# Fitting an antibody to benzoyl-CoA oxygenase

The antibody covered a surface built around a loop of prolines, acidic residues and nonpolar side chains, flanked by helices bearing charged groups and two phenylalanines. That surface belonged to a benzoyl-CoA oxygenase from an Acidobacteriota bacterium.

Target sequence: MLVERELIHDPKSGTASLWSALREVMDPEVPVSLVDLGLIYDVRRLKGRVEVDLSFTATACPAMNFIQEDIRERLLAEPGIKEVSTQVVWEPPWTPDRISETGKKQLEGFGISL

Starting antibody variable domains: VH: EVQLVESGGGLVQPGKSLKLSCEASGFSIRSSYMHWVRQAPGRGLESVAYISGFGSKTKYADAVKGRFTVSRDNAKNLLFLQMNILKSEDTAMYYCARIKQRSEYWGQGTMVTVSS VL: DIQMTQSPSSLPASLGDRVTINCQASQDIEKYLNWYQQKPGKAPKLLIYYASNLADGVPSRFSGSGSGRDSSFTISSLESEDIGSYYCQQVFSALFTFGPGTKLEIK

A model of the two together, with the target as the first chain:
Amino acid sequence: MLVERELIHDPKSGTASLWSALREVMDPEVPVSLVDLGLIYDVRRLKGRVEVDLSFTATACPAMNFIQEDIRERLLAEPGIKEVSTQVVWEPPWTPDRISETGKKQLEGFGISL
Amino acid sequence: EVQLVESGGGLVQPGKSLKLSCEASGFSIRSSYMHWVRQAPGRGLESVAYISGFGSKTKYADAVKGRFTVSRDNAKNLLFLQMNILKSEDTAMYYCARIKQRSEYWGQGTMVTVSS
Amino acid sequence: DIQMTQSPSSLPASLGDRVTINCQASQDIEKYLNWYQQKPGKAPKLLIYYASNLADGVPSRFSGSGSGRDSSFTISSLESEDIGSYYCQQVFSALFTFGPGTKLEIK
């Protein structure tokens, strides 16, 4: 039984505010949100409980713990959210193709080539 | 409670060097990119330097490029600005800041006066 | 670098007035624009982020709007405590550049 997946099937009406909130969570190295960098793979919600799938570009990223803490802090500030868990996923591997158009423009303006 | 406290300002002669410090408390500086922003007396705000959370990336305003170096000591929760070959136009109040979209922290500033 | 301009540079106003300050960016910055208030001798205080979102603890008489290259900031009814300088800042791409400022003064 995968009860959490029933809420995901509703076309993000239950998670739209969570995705918007995650656009306020910035990478610690570049001033681009985790969403625009394509690092947030999925957001699932069951009532007050949220699960976030995120990826990283390397398995030994030193930022992993405090990025997960930042996600938790931001989402717990949303109305009705009681509990947030994050899990790191490595499949599919992250590639630059996942970066949004906004993210590409921000990185280019920052001087990072894609 | 979050605080940023700058220090190391003062009166210095042109061509000399000065190192500013910023001590953070109430959050881990490692968690964020950081900025130095300055304001000359009676003038507007000017971004001076940017440093990424682990220090691997830096950016500088054209006016200070090659003369100023931003650095950080994450273990001690400190941010630094090394200012070399100071000019009179570098006279300003210097702020360290964490400028993130929703959440911002600013120090009180430290005054640097470059005058003979 | 993204260049920012502001108008007016100086704005004399009376208490109770509606005050509007405009900001323009040299390129499309979407809604990645902040507004700050600065009192003499103090650090800047964030008022508006993401063009229109009110920062925590900021009175509702302050508002912002705009997207792309043009943004505006409004005080609906000026109070004496609102006197100071106001700056826009793009936060689209580092370095985060500021507008030149607007000095708001009592007429």

Numbering is sequential along each chain shown. All structures were predicted, and each outcome was computed by comparing them rather than measured. Every candidate was made from the current lead, initially the starting antibody.

## 1. Heavy-chain Y33W and S52A

Heavy-chain Tyr33 lay against target Met26, Val30 and Pro31 and shared a backbone hydrogen bond with Pro28. Heavy-chain Ser52 hydrogen-bonded to target Glu29. The pair was predicted to be inconsequential and was not kept.

Tryptophan covered target Pro28, Val30 and Pro31 and bonded instead to the Asp27 backbone, while alanine touched Glu29 without a hydrogen bond. One aromatic ring apparently stood in for another.

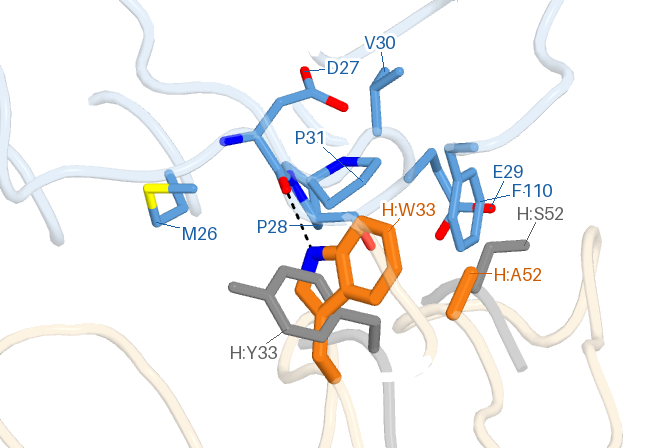
Heavy-chain Y33W and S52A near target Met26 through Pro31, with old side chains gray, new ones orange and target residues blue. Each close-up shows one of several predicted models, with close polar atoms joined by dashes; the discussion ignores those that don't recur across predictions.

## 2. Heavy-chain S32R and light-chain F92I

Heavy-chain Ser32 grazed target Pro28. Light-chain Phe92 rested on target Lys105 and Gln106, its backbone bonding to the latter. Predicted binding was far looser, and the candidate was discarded.

No reliable arrangement of the complex emerged, so contacts could not explain the loss.

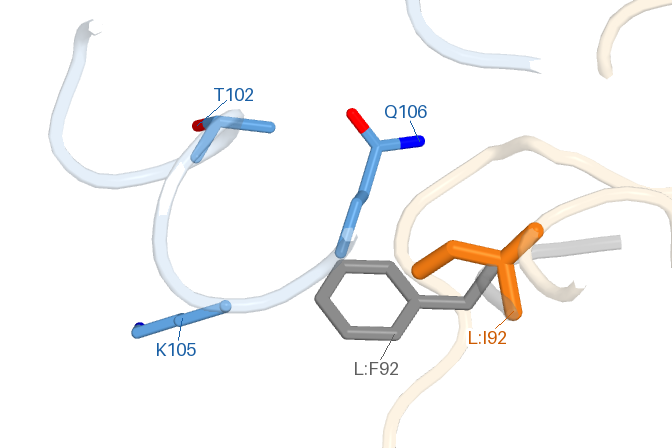
Light-chain F92I beside target Thr102, Lys105 and Gln106.

## 3. Heavy-chain G53Q and light-chain Y49N

The backbone of heavy-chain Gly53 hydrogen-bonded to target Pro28 and Glu29, and light-chain Tyr49 leaned on target Glu24. This mutant was expected to bind less avidly than the current lead and was dropped.

Glutamine kept both backbone bonds, and asparagine bonded to target Glu24. Other contacts shifted, however, and heavy-chain Tyr33 lost its bond to target Pro28. Adding a side chain at the glycine may have disturbed a close fit, although neither mutation was tested alone.

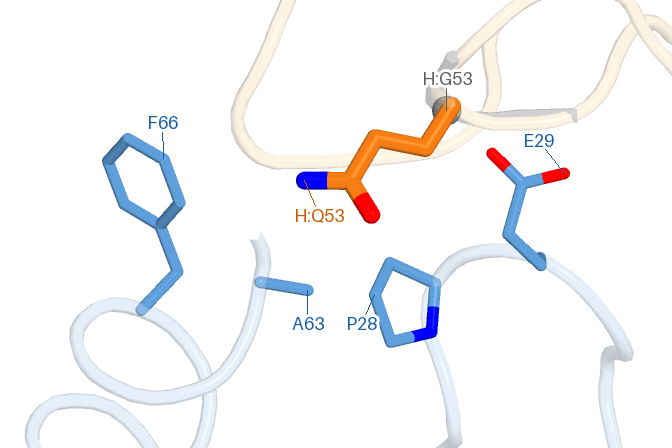
Heavy-chain G53Q with target Pro28, Glu29, Ala63 and Phe66.

## 4. Light-chain Y32F

Light-chain Tyr32 sat against target Thr102. The variant was predicted to bind more tightly than the current lead and replaced it.

Phenylalanine contacted both target Thr102 and Gln106. Removing the hydroxyl probably let the ring settle against them without the cost of burying a polar group.

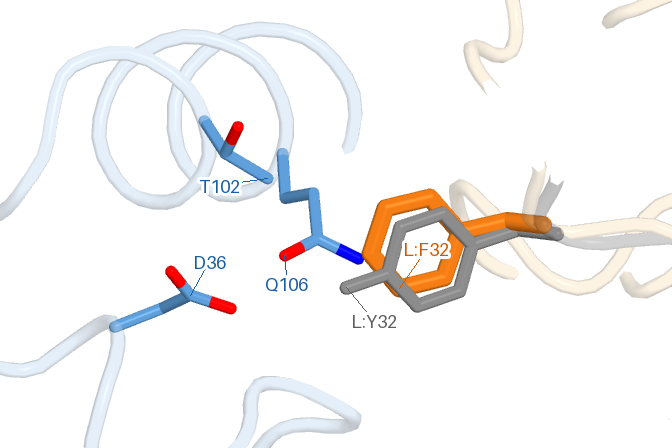
Light-chain Y32F near target Asp36, Thr102 and Gln106.

## 5. Heavy-chain Y33V and Y50D

Heavy-chain Tyr33 covered the target's central loop. Heavy-chain Tyr50 touched target Pro31 and Phe110 and bonded to the Glu29 backbone. With these mutations, computed affinity fell sharply, and both were rejected.

Valine only brushed the loop, aspartate made no lasting contact, and several neighbouring contacts disappeared. Losing two rings likely left a gap, and the added negative charge may have been unwelcome near target Glu29.

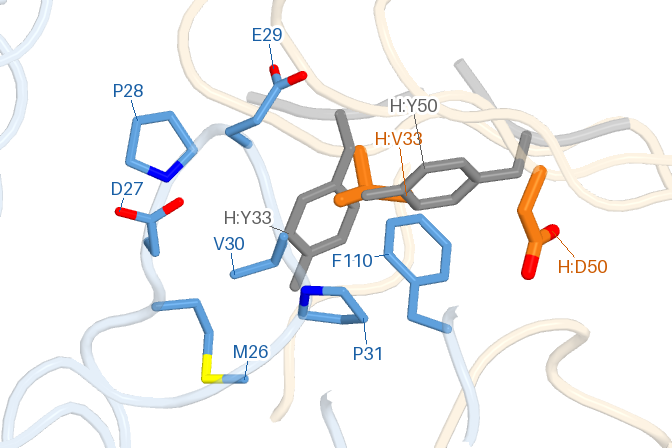
Heavy-chain Y33V and Y50D with target Met26 through Pro31 and Phe110.

## 6. Heavy-chain F54W and R102G

Heavy-chain Phe54 contacted target Glu29, Pro62 and Ala63. Heavy-chain Arg102 formed a salt bridge with target Glu24 but lay near target Arg74. In the prediction, this pair roughly matched the current lead, which stayed.

Tryptophan reproduced the old ring's contacts, while glycine made no steady ones. Relief from repulsion between the arginines may have offset the lost salt bridge.

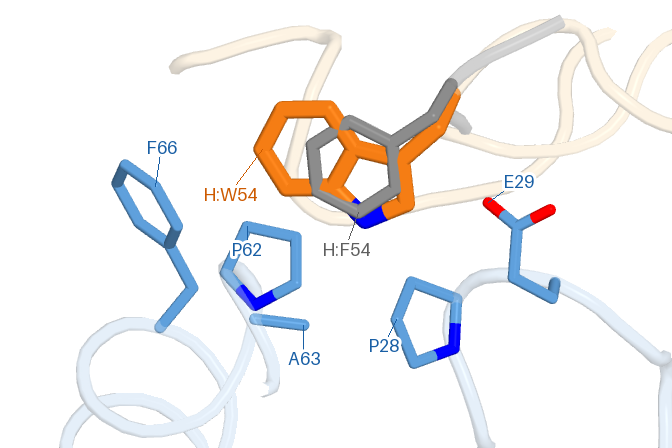
Heavy-chain F54W beside target Glu29, Pro62, Ala63 and Phe66.

## 7. Light-chain F32I

Light-chain Phe32 lay across target Thr102 and Gln106. The computed verdict on this mutation was detrimental, so phenylalanine remained.

Isoleucine scarcely reached either residue. Being nonpolar was apparently insufficient without the reach and flat face of a ring.

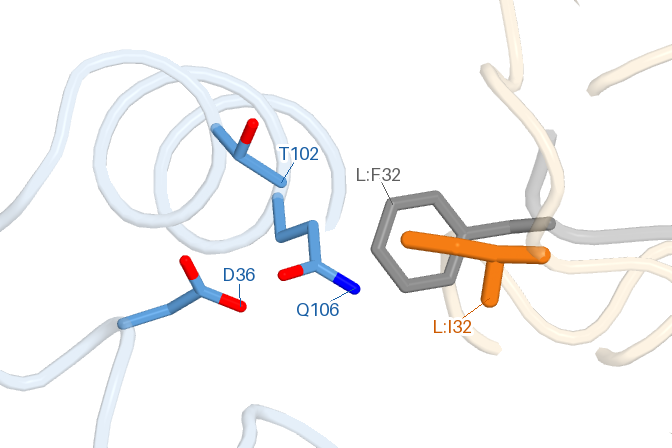
Light-chain F32I near target Asp36, Thr102 and Gln106.

## 8. Heavy-chain E104D

Heavy-chain Glu104 had no persistent contact with the target. The candidate was predicted to bind much like the current lead and was not adopted.

Aspartate made no lasting contact either, though heavy-chain Arg102 lost its packing against target Glu24. Shortening a side chain outside the interface while keeping its charge presumably mattered little.

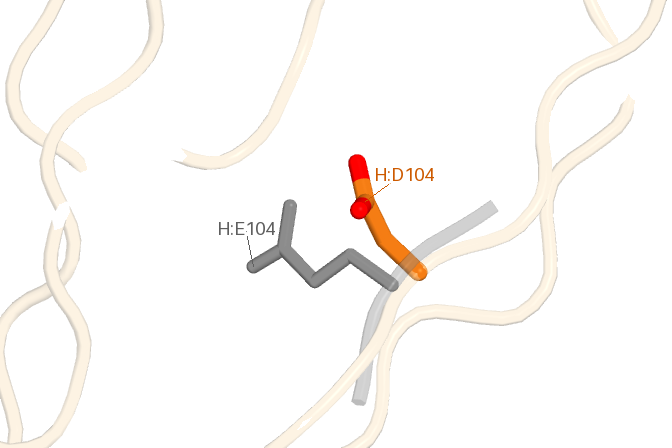
Heavy-chain E104D, with no target residue close enough to be drawn.

## 9. Heavy-chain S31K and Q101M

Heavy-chain Ser31 touched target Phe66, and heavy-chain Gln101 touched target Met26. The mutant was expected to bind more avidly and became the current lead.

Lysine kept the contact with target Phe66 and added a salt bridge to Glu69, while methionine lay against target Glu24. Lysine's long hydrocarbon stem and charged tip plausibly suited a ring beside an acid, but the gain could not be assigned to either mutation alone.

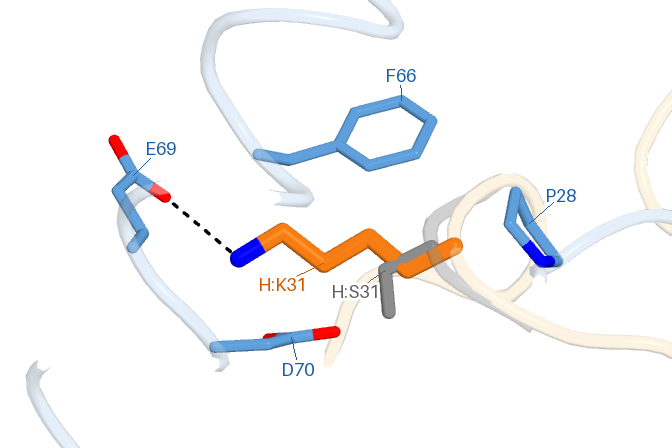
Heavy-chain S31K with target Phe66, Glu69 and Asp70.

## 10. Heavy-chain S56K and light-chain E30R

Heavy-chain Ser56 hydrogen-bonded to target Glu29, and light-chain Glu30 to target Thr102. As modelled, the variant bound far less tightly than the current lead and was set aside.

Its placement on the target was too uncertain to reveal new contacts. Crowding near target Glu29 or repulsion near Lys105 could only be guessed at.

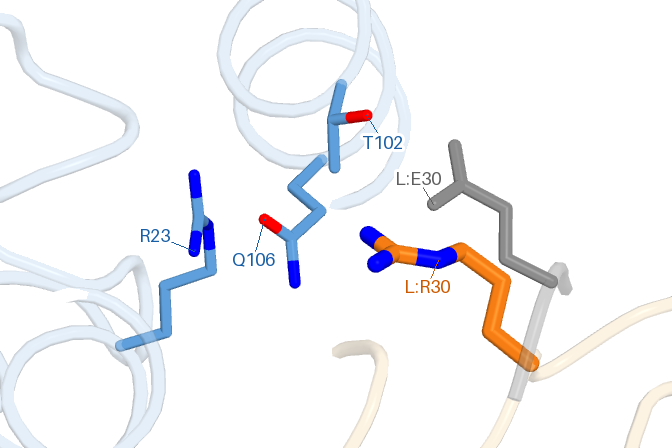
Light-chain E30R near target Arg23, Thr102 and Gln106.

## 11. Heavy-chain Y33W and G53L

Heavy-chain Tyr33 and Gly53 both held target Pro28 through backbone hydrogen bonds. With these mutations, predicted affinity dropped steeply, and the current lead stood.

Tryptophan lay on the loop without a hydrogen bond, while leucine kept glycine's bonds and pressed against target Pro28 and Phe66. Because Y33W had been tolerated alongside S52A, suspicion fell on G53L. Glycine may have allowed a backbone shape or close approach that larger residues could not.

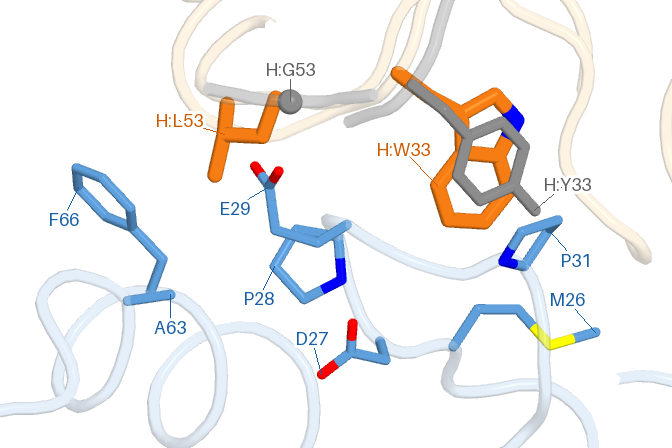
Heavy-chain Y33W and G53L with target Met26, Pro28, Pro31 and Phe66.

## 12. Light-chain F32T

The ring of light-chain Phe32 still spanned target Thr102 and Gln106. In the prediction, this candidate greatly underperformed the current lead and was abandoned.

Threonine only skimmed target Gln106, and heavy-chain Ser56 lost its bond to target Glu29. A short polar side chain probably left the ring's space unfilled, allowing the interface to shift.

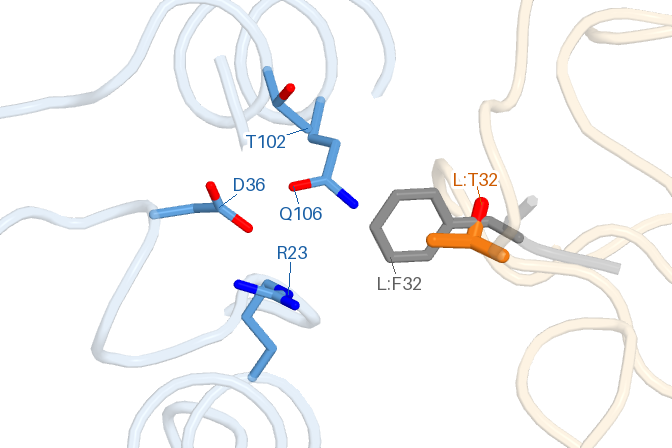
Light-chain F32T beside target Arg23, Asp36, Thr102 and Gln106.

## 13. Light-chain N53K and S93Y

Light-chain Asn53 hardly reached target Glu24, while light-chain Ser93 bonded to the target backbone at Gln106, Gly109 and Phe110. The pair was predicted to be beneficial, and both mutations joined the current lead.

Lysine formed a salt bridge with target Glu24 and a hydrogen bond with Ser20. Tyrosine gave up serine's bonds and lay against target Gly109 and Phe110. Charge pairing, aromatic packing or both could have supplied the gain.

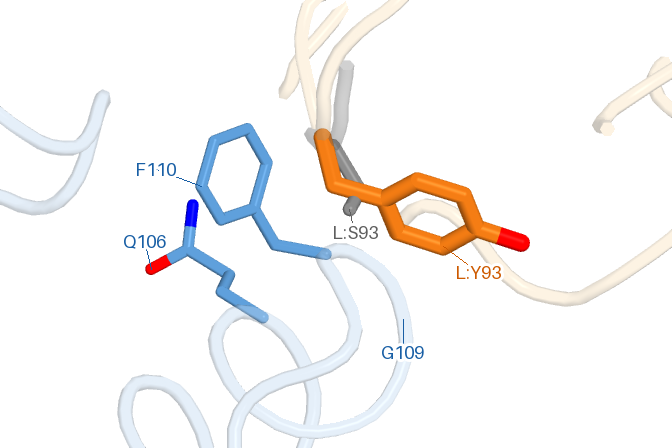
Light-chain S93Y with target Gln106, Gly109 and Phe110.

## 14. Heavy-chain Y33Q and K57L

Heavy-chain Tyr33 covered target Met26, Val30 and Pro31, and heavy-chain Lys57 stretched along target Val30, Phe110 and Ile112. Modelled binding was looser, so neither mutation was retained.

Glutamine bonded to the target's Asp27 backbone but packed only against Pro31, and leucine reached only Phe110. Heavy-chain Tyr50 also lost its hold on the loop. Thinner coverage of this nonpolar patch was a likely cause.

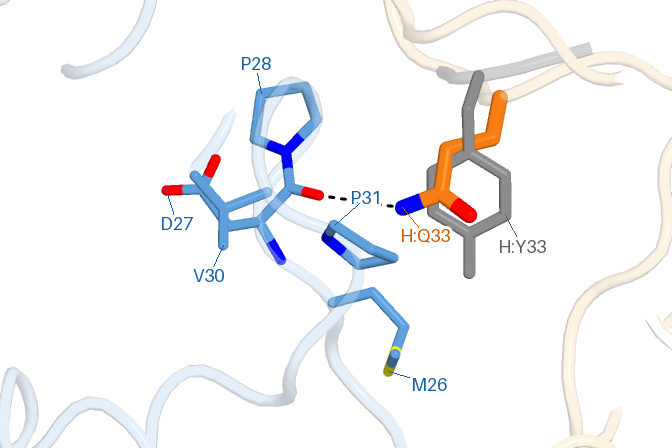
Heavy-chain Y33Q near target Met26, Asp27, Pro28, Val30 and Pro31.

## 15. Heavy-chain F54V and K57I

Heavy-chain Phe54 touched target Glu29, Pro62, Ala63 and Phe66, while heavy-chain Lys57 met target Val30, Phe110 and Ile112. The mutant was expected to bind about as the current lead did and was not carried forward.

Valine retained only the packing and backbone bond with target Glu29, and isoleucine only the contact with Phe110. The lost contacts apparently contributed little.

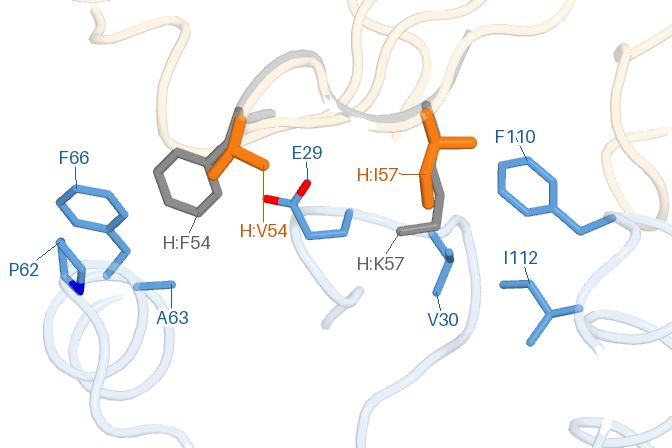
Heavy-chain F54V and K57I with target Glu29, Val30, Phe66, Phe110 and Ile112.

## The final design and what the target favored

Candidate 13 was the best overall, predicted to bind far better than the starting antibody through a confidently modelled interface. It carried heavy-chain S31K and Q101M and light-chain Y32F, N53K and S93Y.

Final sequences: VH: EVQLVESGGGLVQPGKSLKLSCEASGFSIRKSYMHWVRQAPGRGLESVAYISGFGSKTKYADAVKGRFTVSRDNAKNLLFLQMNILKSEDTAMYYCARIKMRSEYWGQGTMVTVSS VL: DIQMTQSPSSLPASLGDRVTINCQASQDIEKFLNWYQQKPGKAPKLLIYYASKLADGVPSRFSGSGSGRDSSFTISSLESEDIGSYYCQQVFYALFTFGPGTKLEIK

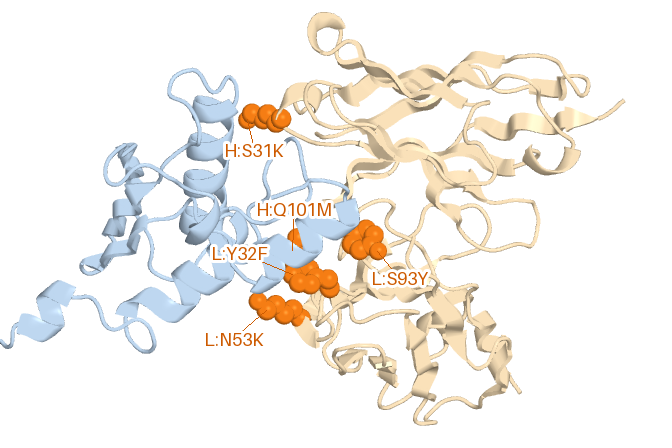
The whole final complex, with the target pale blue, the binder pale orange and side chains that differ from the start as orange spheres.

The predictions favored a close, aromatic fit over the target loop from Met26 to Pro31, with rings at heavy-chain positions 33 and 50 and glycine at 53, though this evidence came from paired mutations. The clearest preference, isolated by single mutations, was for phenylalanine at light-chain position 32, against target Thr102 and Gln106.

Around that core, they favored lysines facing target acids: heavy-chain Lys31 at Glu69 and light-chain Lys53 at Glu24. These shared their credit with heavy-chain Met101 and light-chain Tyr93, respectively. Heavy-chain positions 52, 54, 57, 102 and 104 each tolerated some change.

The predictions argued against small or polar replacements for the central rings, bulk at heavy-chain position 53, and branched side chains at light-chain position 32. They also disfavored heavy-chain S32R with light-chain F92I, and heavy-chain S56K with light-chain E30R, so adding positive charge was no general route to tighter predicted binding.